# Reshaping a minibinder for the ribonuclease P protein

The surface this binder covers runs across helices, strands and loops of the ribonuclease P protein component from Deinococci. It is rich in arginine, with aromatic and aliphatic side chains set among the charges.

The target sequence: MTRLQGKLSFGRVRQGCSVRGRLVSLRWVENELGAARVGIIVSRRVGQAVVRNRVRRRLREIVRQVPLPPRDLLLIASPAAAEADFWILWKDVRQLLGQVG

The starting minibinder, 88 residues long: MTIREKVEEFMKNTKLEGFTAEGKVAIKKGYAKLLKEYKDYEIEVYFHLENPDNGDDYRIAKTVWRKGEDDDGDDIDGLSYEEIEEKQ

This is the structural model for those sequences.
């Protein structure tokens, strides 16, 4: 798994398939790499930079542990993600990823 | 030994014993020692045992982050949530 990088790549994935959850939303598109690329966006409504960085780091650890479909993936954290228990967040992310075709 | 290696060693050493009364004390003591030794870091450790009586589904996770620095260098700040919504 590598990171999704660049404004054009994020824009392309944003236009793709969408699955919404209370804590996290997922966007995804096909790629031709046979491997996942993952981007993470944490809304400024979540809080100050320290809070947003914590949410991003927790999501990175979750993505490192769970199986990933070989797609370009974009995870978008909602304000509720900052208050969530780590394992509840983990479960919600895994369930979203399981919905990728 | 790096800080990440020390955190991993701590987590491995508390894996199965972490959910007994003795294990909970060991977790608290070991975690306090890590925070004291690595005051410049934010360390979070997460333990989950789905079936604590038999230990079959034991999960651990951690985050390690130096205070005041962006050690990851992997920040994807090119787009905010608001910027993504505006482009839709």
């Amino acid at each position: 798994m590598t990171r999704l990088q660049g404004k054009l790549s994020f824009g392309r994935v944003r236009q793709g398939c969408s699955v919404r959850g209370r804590l996290v939303s997922l966007r995804w598109v096909e790629n031709e790499l046979g491997a996942a690329r993952v981007g993470i966006i944490v809304s400024r409504r979540v809080g100050q930079a320290v809070v947003r960085n914590r949410v991003r780091r927790r999501l990175r650890e979750i993505v490192r542990q769970v199986p990933l479909p070989p797609r370009d993936l974009l995870l978008i954290a909602s304000p509720a993600a900052a208050e969530a228990d780590f394992w509840i967040l983990w479960k919600d992310v895994r369930q979203l990823l399981g919905q990728v075709g | 030994m790096t800080i990440r290696e020390k955190v991993e060693e701590f987590m491995k050493n508390t894996k199965l014993e972490g959910f007994t009364a003795e294990g909970k004390v060991a977790i608290k003591k070991g975690y306090a020692k890590l925070l004291k030794e690595y005051k410049d870091y934010e360390i979070e450790v997460y333990f989950h045992l789905e079936n604590p009586d038999n230990g079959d589904d034991y999960r651990i996770a951690k985050t390690v982050w130096r205070k005041g620095e962006d050690d990851d260098g992997d920040d994807i700040d090119g787009l905010s949530y608001e910027e993504i919504e505006e482009k839709q």

Every structure and binding outcome here is a computational prediction, with nothing measured at the bench. Each variant is built on the best design so far, called the template, and compared with it.

## Ser80→Asp + Glu82→Asp

Does Ser80→Asp + Glu82→Asp favor binding or disfavor it? Neither, the prediction suggests. Loop position 80, previously without a steady contact, now grazes the target's Arg44. In the binder's third helix, the shorter Asp82 loses a salt bridge to target Arg45, as does Glu85, and the pose shifts. These bridges may be dispensable. The starting design remains the template.

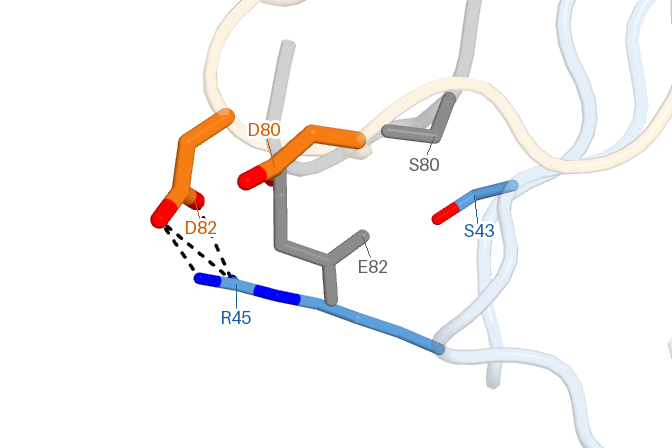
Ser80→Asp + Glu82→Asp near target Ser43 and Arg45, with the old binder laid onto the new pose, old side chains gray, new ones orange and target residues blue. These views use one predicted model apiece and draw its polar contacts as dashes; the description keeps to bonds found in a majority of the models.

## Ile60→Ser + Ala61→Ile

Would Ile60→Ser + Ala61→Ile help or hurt the interaction? It is predicted to hurt badly. On the template's second strand, the Ile60 backbone hydrogen-bonds to target Gln65, while Ala61 nestles against target Glu61, Phe86 and Trp87. The variant cannot be placed reliably. A branched isoleucine may overfill the alanine's space, though the serine could also be responsible.

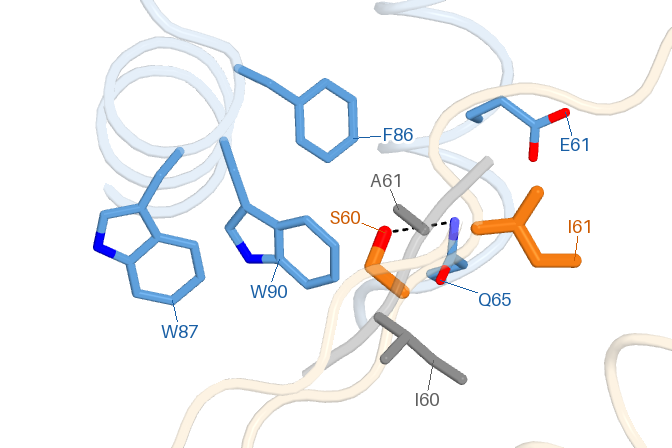
Ile60→Ser + Ala61→Ile with target Glu61, Gln65, Phe86 and Trp87.

## Thr63→Trp

Would the Thr63→Trp variant bind less well than the template? Yes, far less well, by prediction. Thr63, on the binder's second strand, lies against target Arg57 and Arg58. With tryptophan there, no convincing complex emerges, probably because the large ring does not fit between strand and target helix.

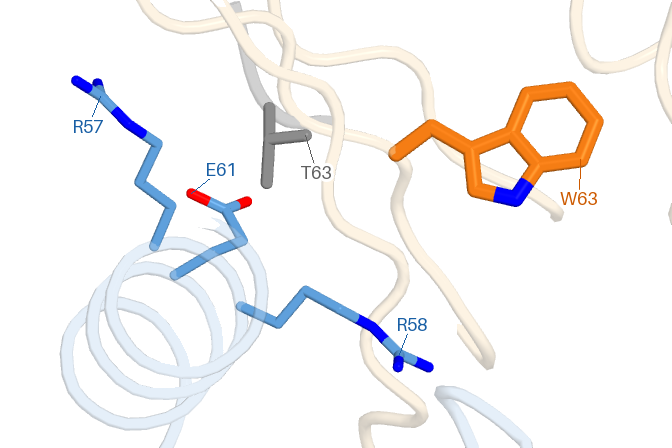
Thr63→Trp laid onto the earlier pose, beside target Arg57, Arg58 and Glu61.

## Tyr46→Pro

Suppose someone swaps in Tyr46→Pro. Is that an upgrade? No, it is a steep predicted downgrade. Tyr46 reaches from the binder's first strand to target Phe86 and Trp87, and the variant has no dependable placement. Proline removes both the aromatic ring and a backbone hydrogen-bond donor, so it could damage contact and strand together.

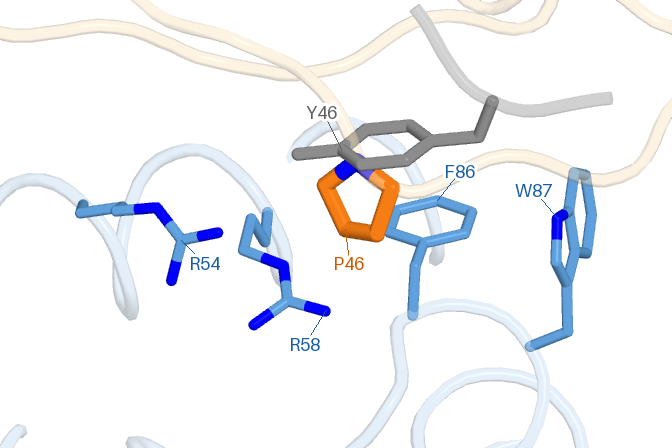
Tyr46→Pro laid onto the earlier pose, near target Arg54, Arg58, Phe86 and Trp87.

## His48→Phe + Tyr81→Asp

Hypothetically, would His48→Phe + Tyr81→Asp make binding worse or better? Better, as modeled, and both substitutions enter the template. On the first strand, His48 touches target Trp87, whereas phenylalanine also reaches Trp90 and Lys91. In the third helix, Tyr81 rests against target Ser43, Arg45 and Ile76, whereas aspartate forms a salt bridge with Arg44.

The pose shifts, pairing binder Asp70 with target Arg57 and separating binder Glu85 from target Arg45. An extra acid plausibly suits this basic surface, but this variant alone cannot divide the credit.

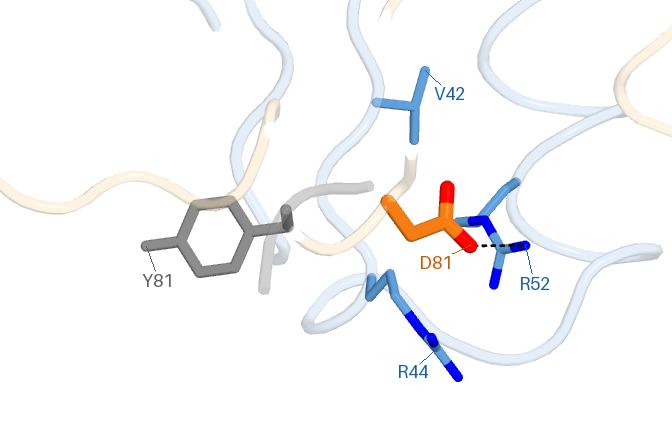
Tyr81→Asp near target Val42, Arg44 and Arg52, with the old binder laid onto the new pose.

## Ile60→Thr + Ala61→Arg

What is the predicted effect of Ile60→Thr + Ala61→Arg on binding? Strongly negative. The template has the Ile60 backbone bonded to target Gln65 and Ala61 tucked against target Glu61, Phe86 and Trp87. The variant finds no trustworthy arrangement. Arginine could in principle pair with that glutamate, but its bulk may prevent it, and losing Ile60 may add to the cost.

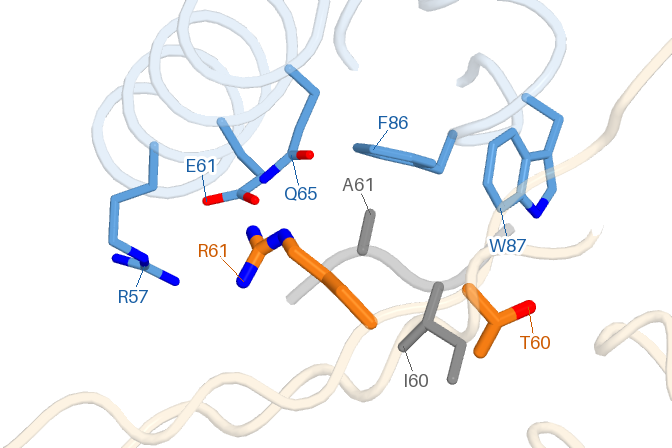
Ile60→Thr + Ala61→Arg with target Glu61, Gln65, Phe86 and Trp87.

## Phe47→Ile + Lys87→Leu

Does Phe47→Ile + Lys87→Leu favor binding or disfavor it? It favors predicted binding, and the pair is carried forward. First-strand position 47 keeps its backbone hydrogen bond to target Trp87. In the third helix, Lys87 has no lasting partner, but leucine settles against target Arg14, Arg27 and Ile76, with a backbone hydrogen bond to Arg27.

As the pose adjusts, binder Asp74 gains contacts with target Ile41 and Val42. Replacing a positive charge with a nonpolar group beside arginines is a plausible explanation, although Ile47 may contribute.

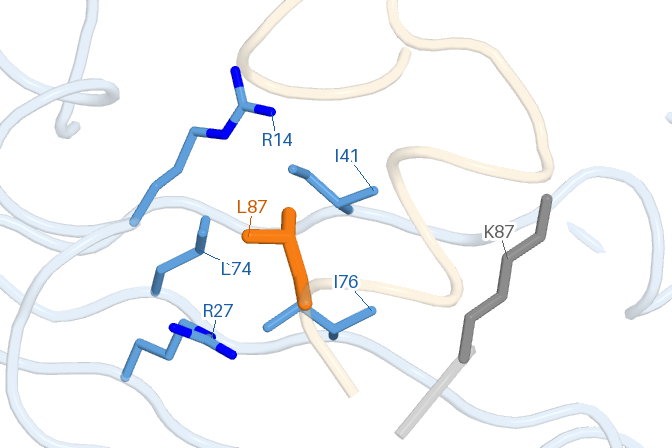
Lys87→Leu near target Arg14, Arg27 and Ile76, with the old binder laid onto the new pose.

## Ala61→Gln + Trp65→Glu

Would Ala61→Gln + Trp65→Glu help or hurt? It hurts the modeled interaction severely. On the second strand, Gln61 keeps alanine's contacts with target Phe86 and Trp87 but trades Glu61 for Gln65 and Trp90. Binder Glu65 lies against target Arg57, as the tryptophan does, and adds a salt bridge.

However, binder Ile60 loses its backbone hydrogen bond to target Gln65. Crowding at position 61 or loss of the broad tryptophan ring may outweigh the new contacts.

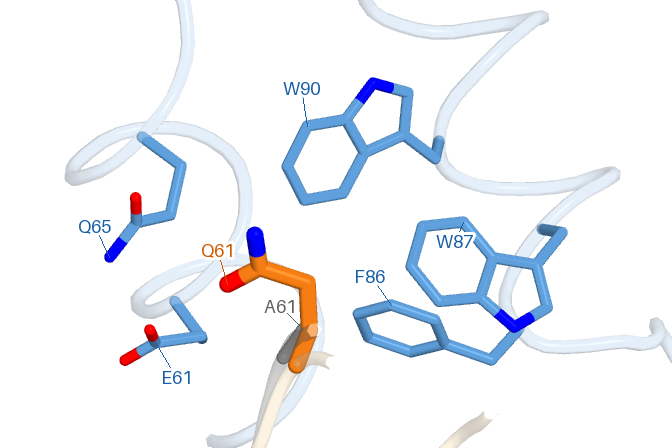
Ala61→Gln among target Glu61, Gln65, Phe86, Trp87 and Trp90.

## Glu69→Phe + Asp81→Asn

Would the Glu69→Phe + Asp81→Asn variant bind less well than the template? Yes, it is expected to. Loop position 69 has no steady target contact in either form. Asn81 stays beside target Arg44 but cannot make aspartate's salt bridge, and binder Asp71 loses contact with target Asn53. Removing negative charge likely matters, though neither substitution is tested alone.

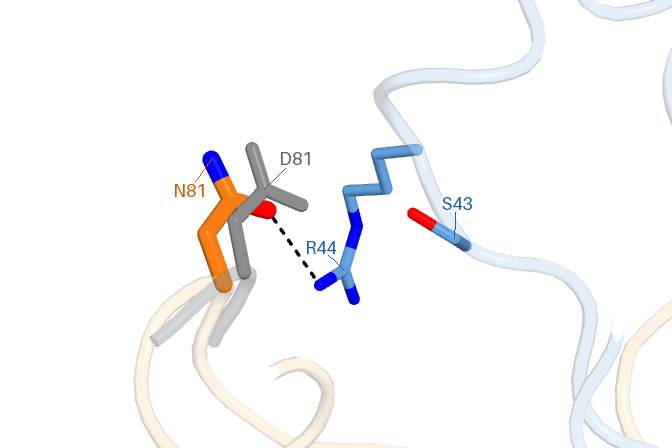
Asp81→Asn beside target Ser43 and Arg44.

## Ile76→Phe

Suppose the binder takes on Ile76→Phe. Is that an upgrade? No, the prediction is more of a wash. This loop isoleucine touches target Phe10 and Ile41, and phenylalanine extends the contact to Leu4, Gln5, Gly6 and Leu74. Meanwhile, binder Leu87 stops leaning on target Arg27, which may offset any gain. The template keeps isoleucine.

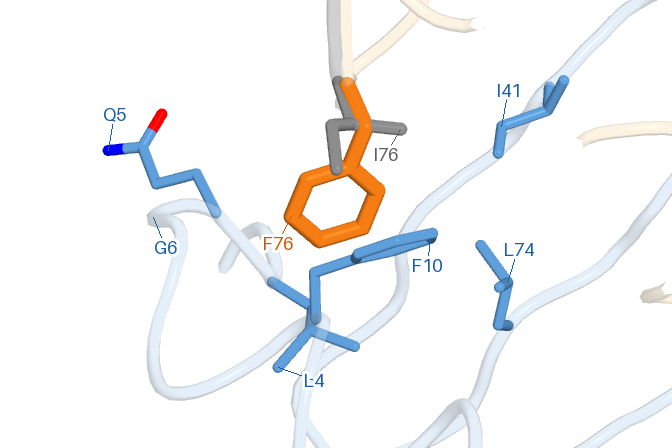
Binder Ile76→Phe with target Leu4, Gln5, Gly6, Phe10, Ile41 and Leu74.

## Asp75→Tyr

Would Asp75→Tyr make this a worse binder or a better one? Much worse, as computed. From the binder's loop, Asp75 forms salt bridges with target Arg3 and Arg60, touches Gly39 and hydrogen-bonds to the Ile40 backbone. Tyrosine only brushes Ile40, and neighboring binder Asp74 lets go of target Ile41 and Val42. A small acid appears to pin this loop against the target's strand.

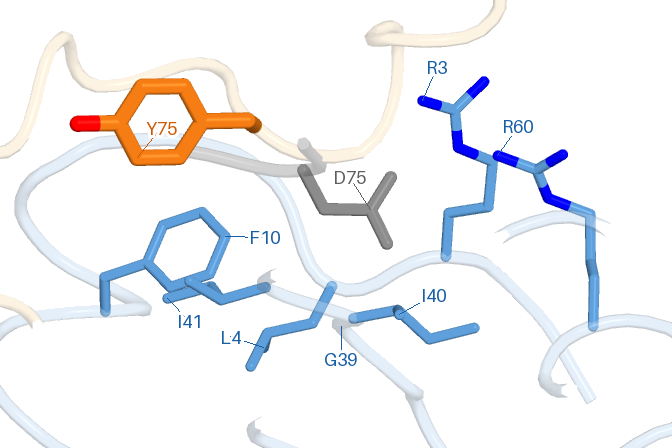
Asp75→Tyr near target Arg3, Gly39, Ile40 and Arg60.

## Asp71→Met + Leu79→Tyr

What is the effect of Asp71→Met + Leu79→Tyr on predicted binding? Sharply negative. Loop residue Asp71 sits against target Asn53 and Arg56, which methionine hardly reaches. Further along, position 79 exchanges a backbone hydrogen bond to target Arg44 for contact with Phe10. Binder Asp74 again loses target Ile41 and Val42, suggesting that the larger side chains, separately or together, unseat the loop.

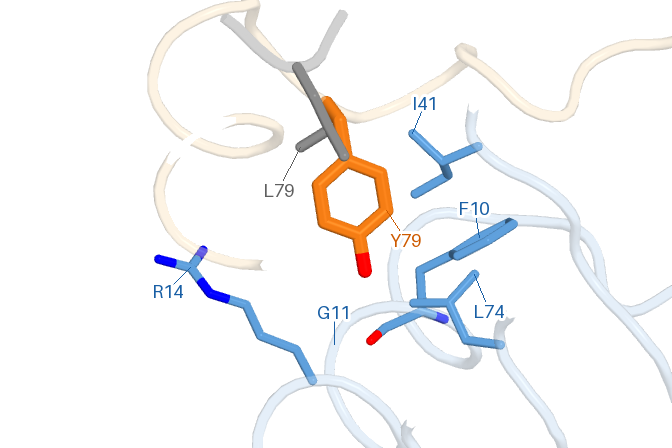
Leu79→Tyr near target Phe10, Arg14, Ile41 and Leu74.

## Ile47→Asp + Ile84→Thr

Does Ile47→Asp + Ile84→Thr favor binding or disfavor it? It heavily disfavors binding in the prediction. Position 47 retains its backbone bond to target Trp87. In the third helix, Ile84 touches target Ile41 and Ser43, while threonine keeps only Ser43. Such modest changes do not explain so large a drop. Aspartate, a poor strand former, may destabilize the binder itself.

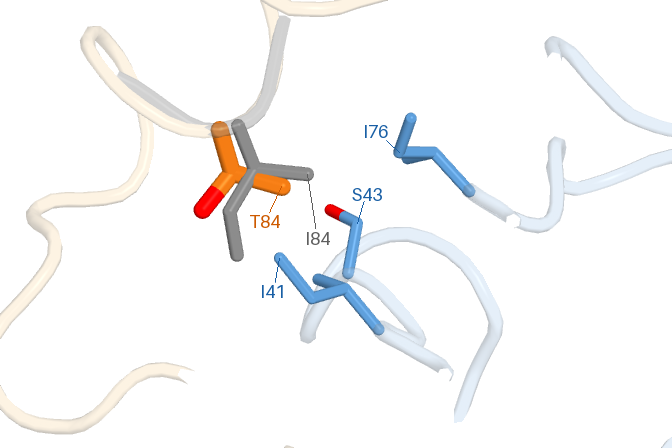
Ile84→Thr beside target Ile41, Ser43 and Ile76.

## Phe48→Asn + Asp74→Ile

Would Phe48→Asn + Asp74→Ile help or hurt the interaction? It is expected to hurt greatly. Binder Phe48 meets target Trp87 and Lys91. Loop residue Asp74 touches target Ile41, hydrogen-bonds to the Val42 backbone and pairs with Arg56. The variant yields no credible complex. Isoleucine cannot reproduce the acid's polar interactions, but the lost ring at 48 could matter too.

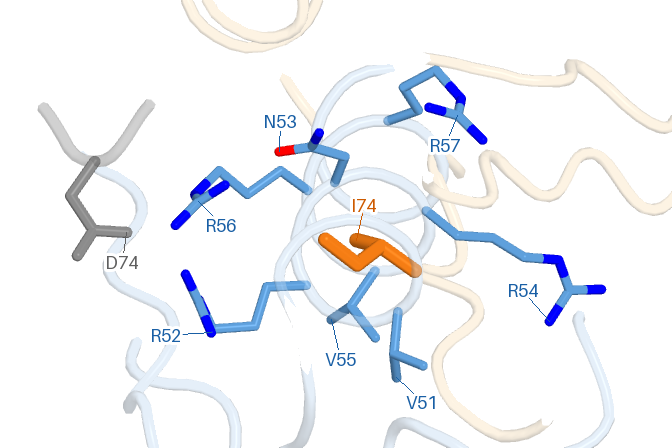
Asp74→Ile laid onto the earlier pose, near target Asn53, Arg56 and Arg57.

## Thr63→Lys

Would the Thr63→Lys variant bind less well than the template? Yes, predicted binding falls a long way. Threonine fits against target Arg57 and Arg58, whereas lysine leaves the binder's placement uncertain. Charge repulsion is plausible, but neutral tryptophan also fares badly here, so size may be the shared problem.

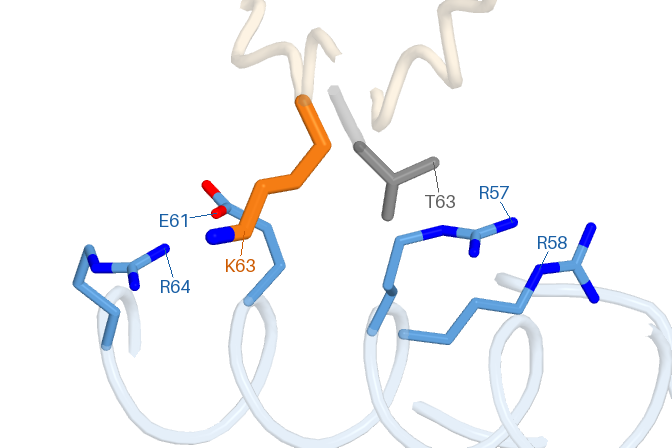
Thr63→Lys with target Arg57, Arg58, Glu61 and Arg64.

## Lys62→Arg + Asp70→Arg

Suppose someone introduces Lys62→Arg + Asp70→Arg. Is that an upgrade? No, modeled binding is about level, and the template stands. Second-strand Lys62 skims target Glu61, while its replacement sits near the like-charged target Arg64. Loop position 70 loses a faint contact with target Asn53. Both positions seem peripheral enough to tolerate arginine.

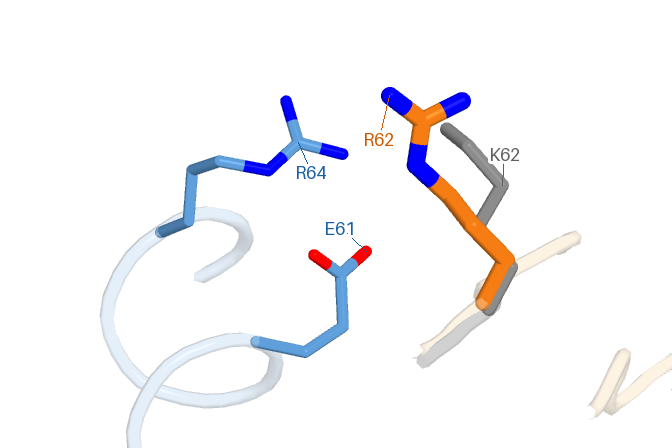
Lys62→Arg beside target Glu61 and Arg64.

## Glu50→Val + Asp72→Asn

Hypothetically, would Glu50→Val + Asp72→Asn make binding worse or better? Neither, by prediction, so these loop substitutions are left behind. Position 50 gives up a glancing contact with target Trp90. Position 72 loses its salt bridge to target Arg3 and only grazes Arg3 and Arg60. Apparently not every acid in the binder is essential.

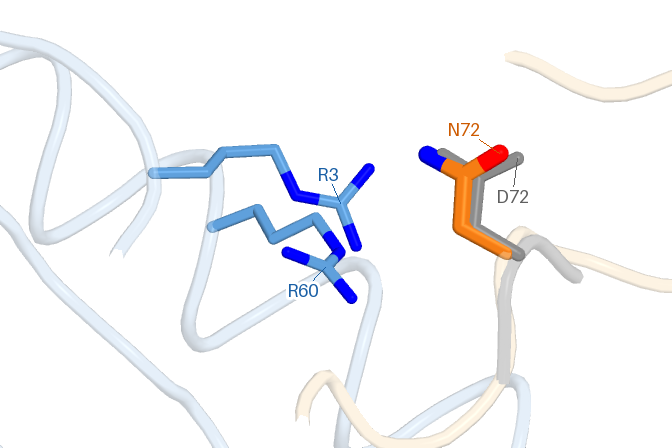
Asp72→Asn near target Arg3 and Arg60.

## Phe48→His

What is the predicted effect of Phe48→His on binding? Positive, and histidine returns to the template. It keeps phenylalanine's contact with target Trp87 and drops the one with Lys91, while binder Arg59 regains a hydrogen bond to target Gln65. The smaller, more polar ring may let the strands seat better. This also suggests that Tyr81→Asp drives the gain in the earlier pair, although the background has since changed.

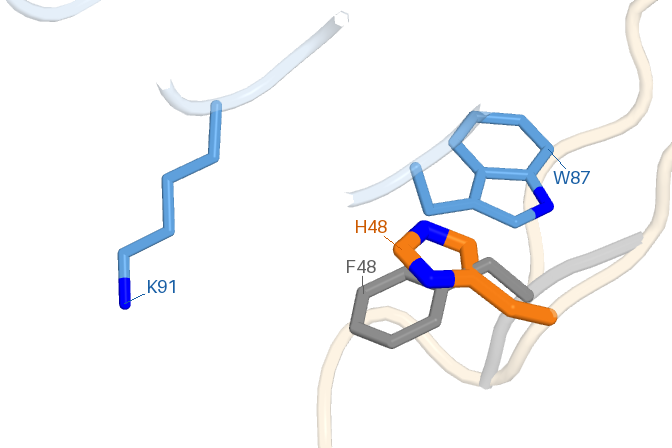
Phe48→His beside target Trp87 and Lys91.

## Phe47→Ile + Tyr81→Asp + Lys87→Leu

That last variant is the best overall. It carries these three net substitutions, has a confidently modeled interface and is predicted to bind far better than the start.

Its sequence: MTIREKVEEFMKNTKLEGFTAEGKVAIKKGYAKLLKEYKDYEIEVYIHLENPDNGDDYRIAKTVWRKGEDDDGDDIDGLSDEEIEELQ

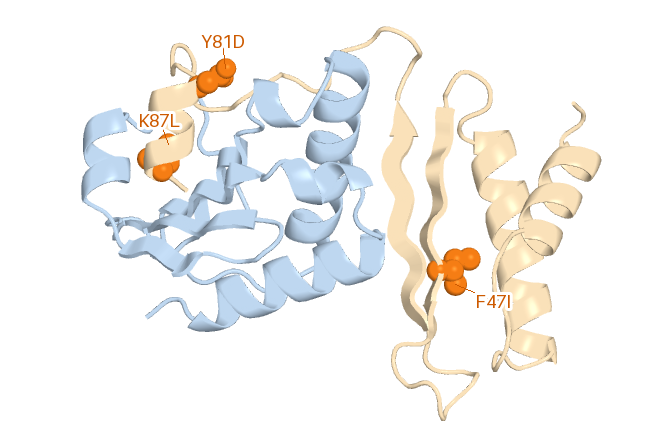
The whole final complex, with the target pale blue, the binder pale orange and side chains that differ from the start as orange spheres.

## What this target wants from a binder

Along the binder's strands, the predictions favor a close fit to the target's helices. That means tyrosine at 46 against target Phe86 and Trp87, histidine over phenylalanine at 48, and small residues at 61 and 63. Proline at 46 and bulk at 63 are each very costly. Every larger residue tried at 61 also fares badly, though always alongside another substitution.

In the loop after the second strand, the predictions favor short acids that reach both target arginines and target backbone. Binder Asp75 is the clearest case, with paired substitutions pointing to Asp74 and Asp71. Binder position 76 accepts either isoleucine or phenylalanine, and the acids at 70 and 72 appear replaceable.

In the third helix, the favored combination is aspartate at 81 with nonpolar residues at 84 and 87, the latter two facing target Ile41, Phe10 and Ile76. This evidence comes from paired changes, and Asp81 has no steady contact in the final complex, so its value may lie in overall charge. Extra contacts alone are a poor guide: the predictions favor keeping the strands close and the acidic loop seated, and avoiding bulky replacements that disturb either.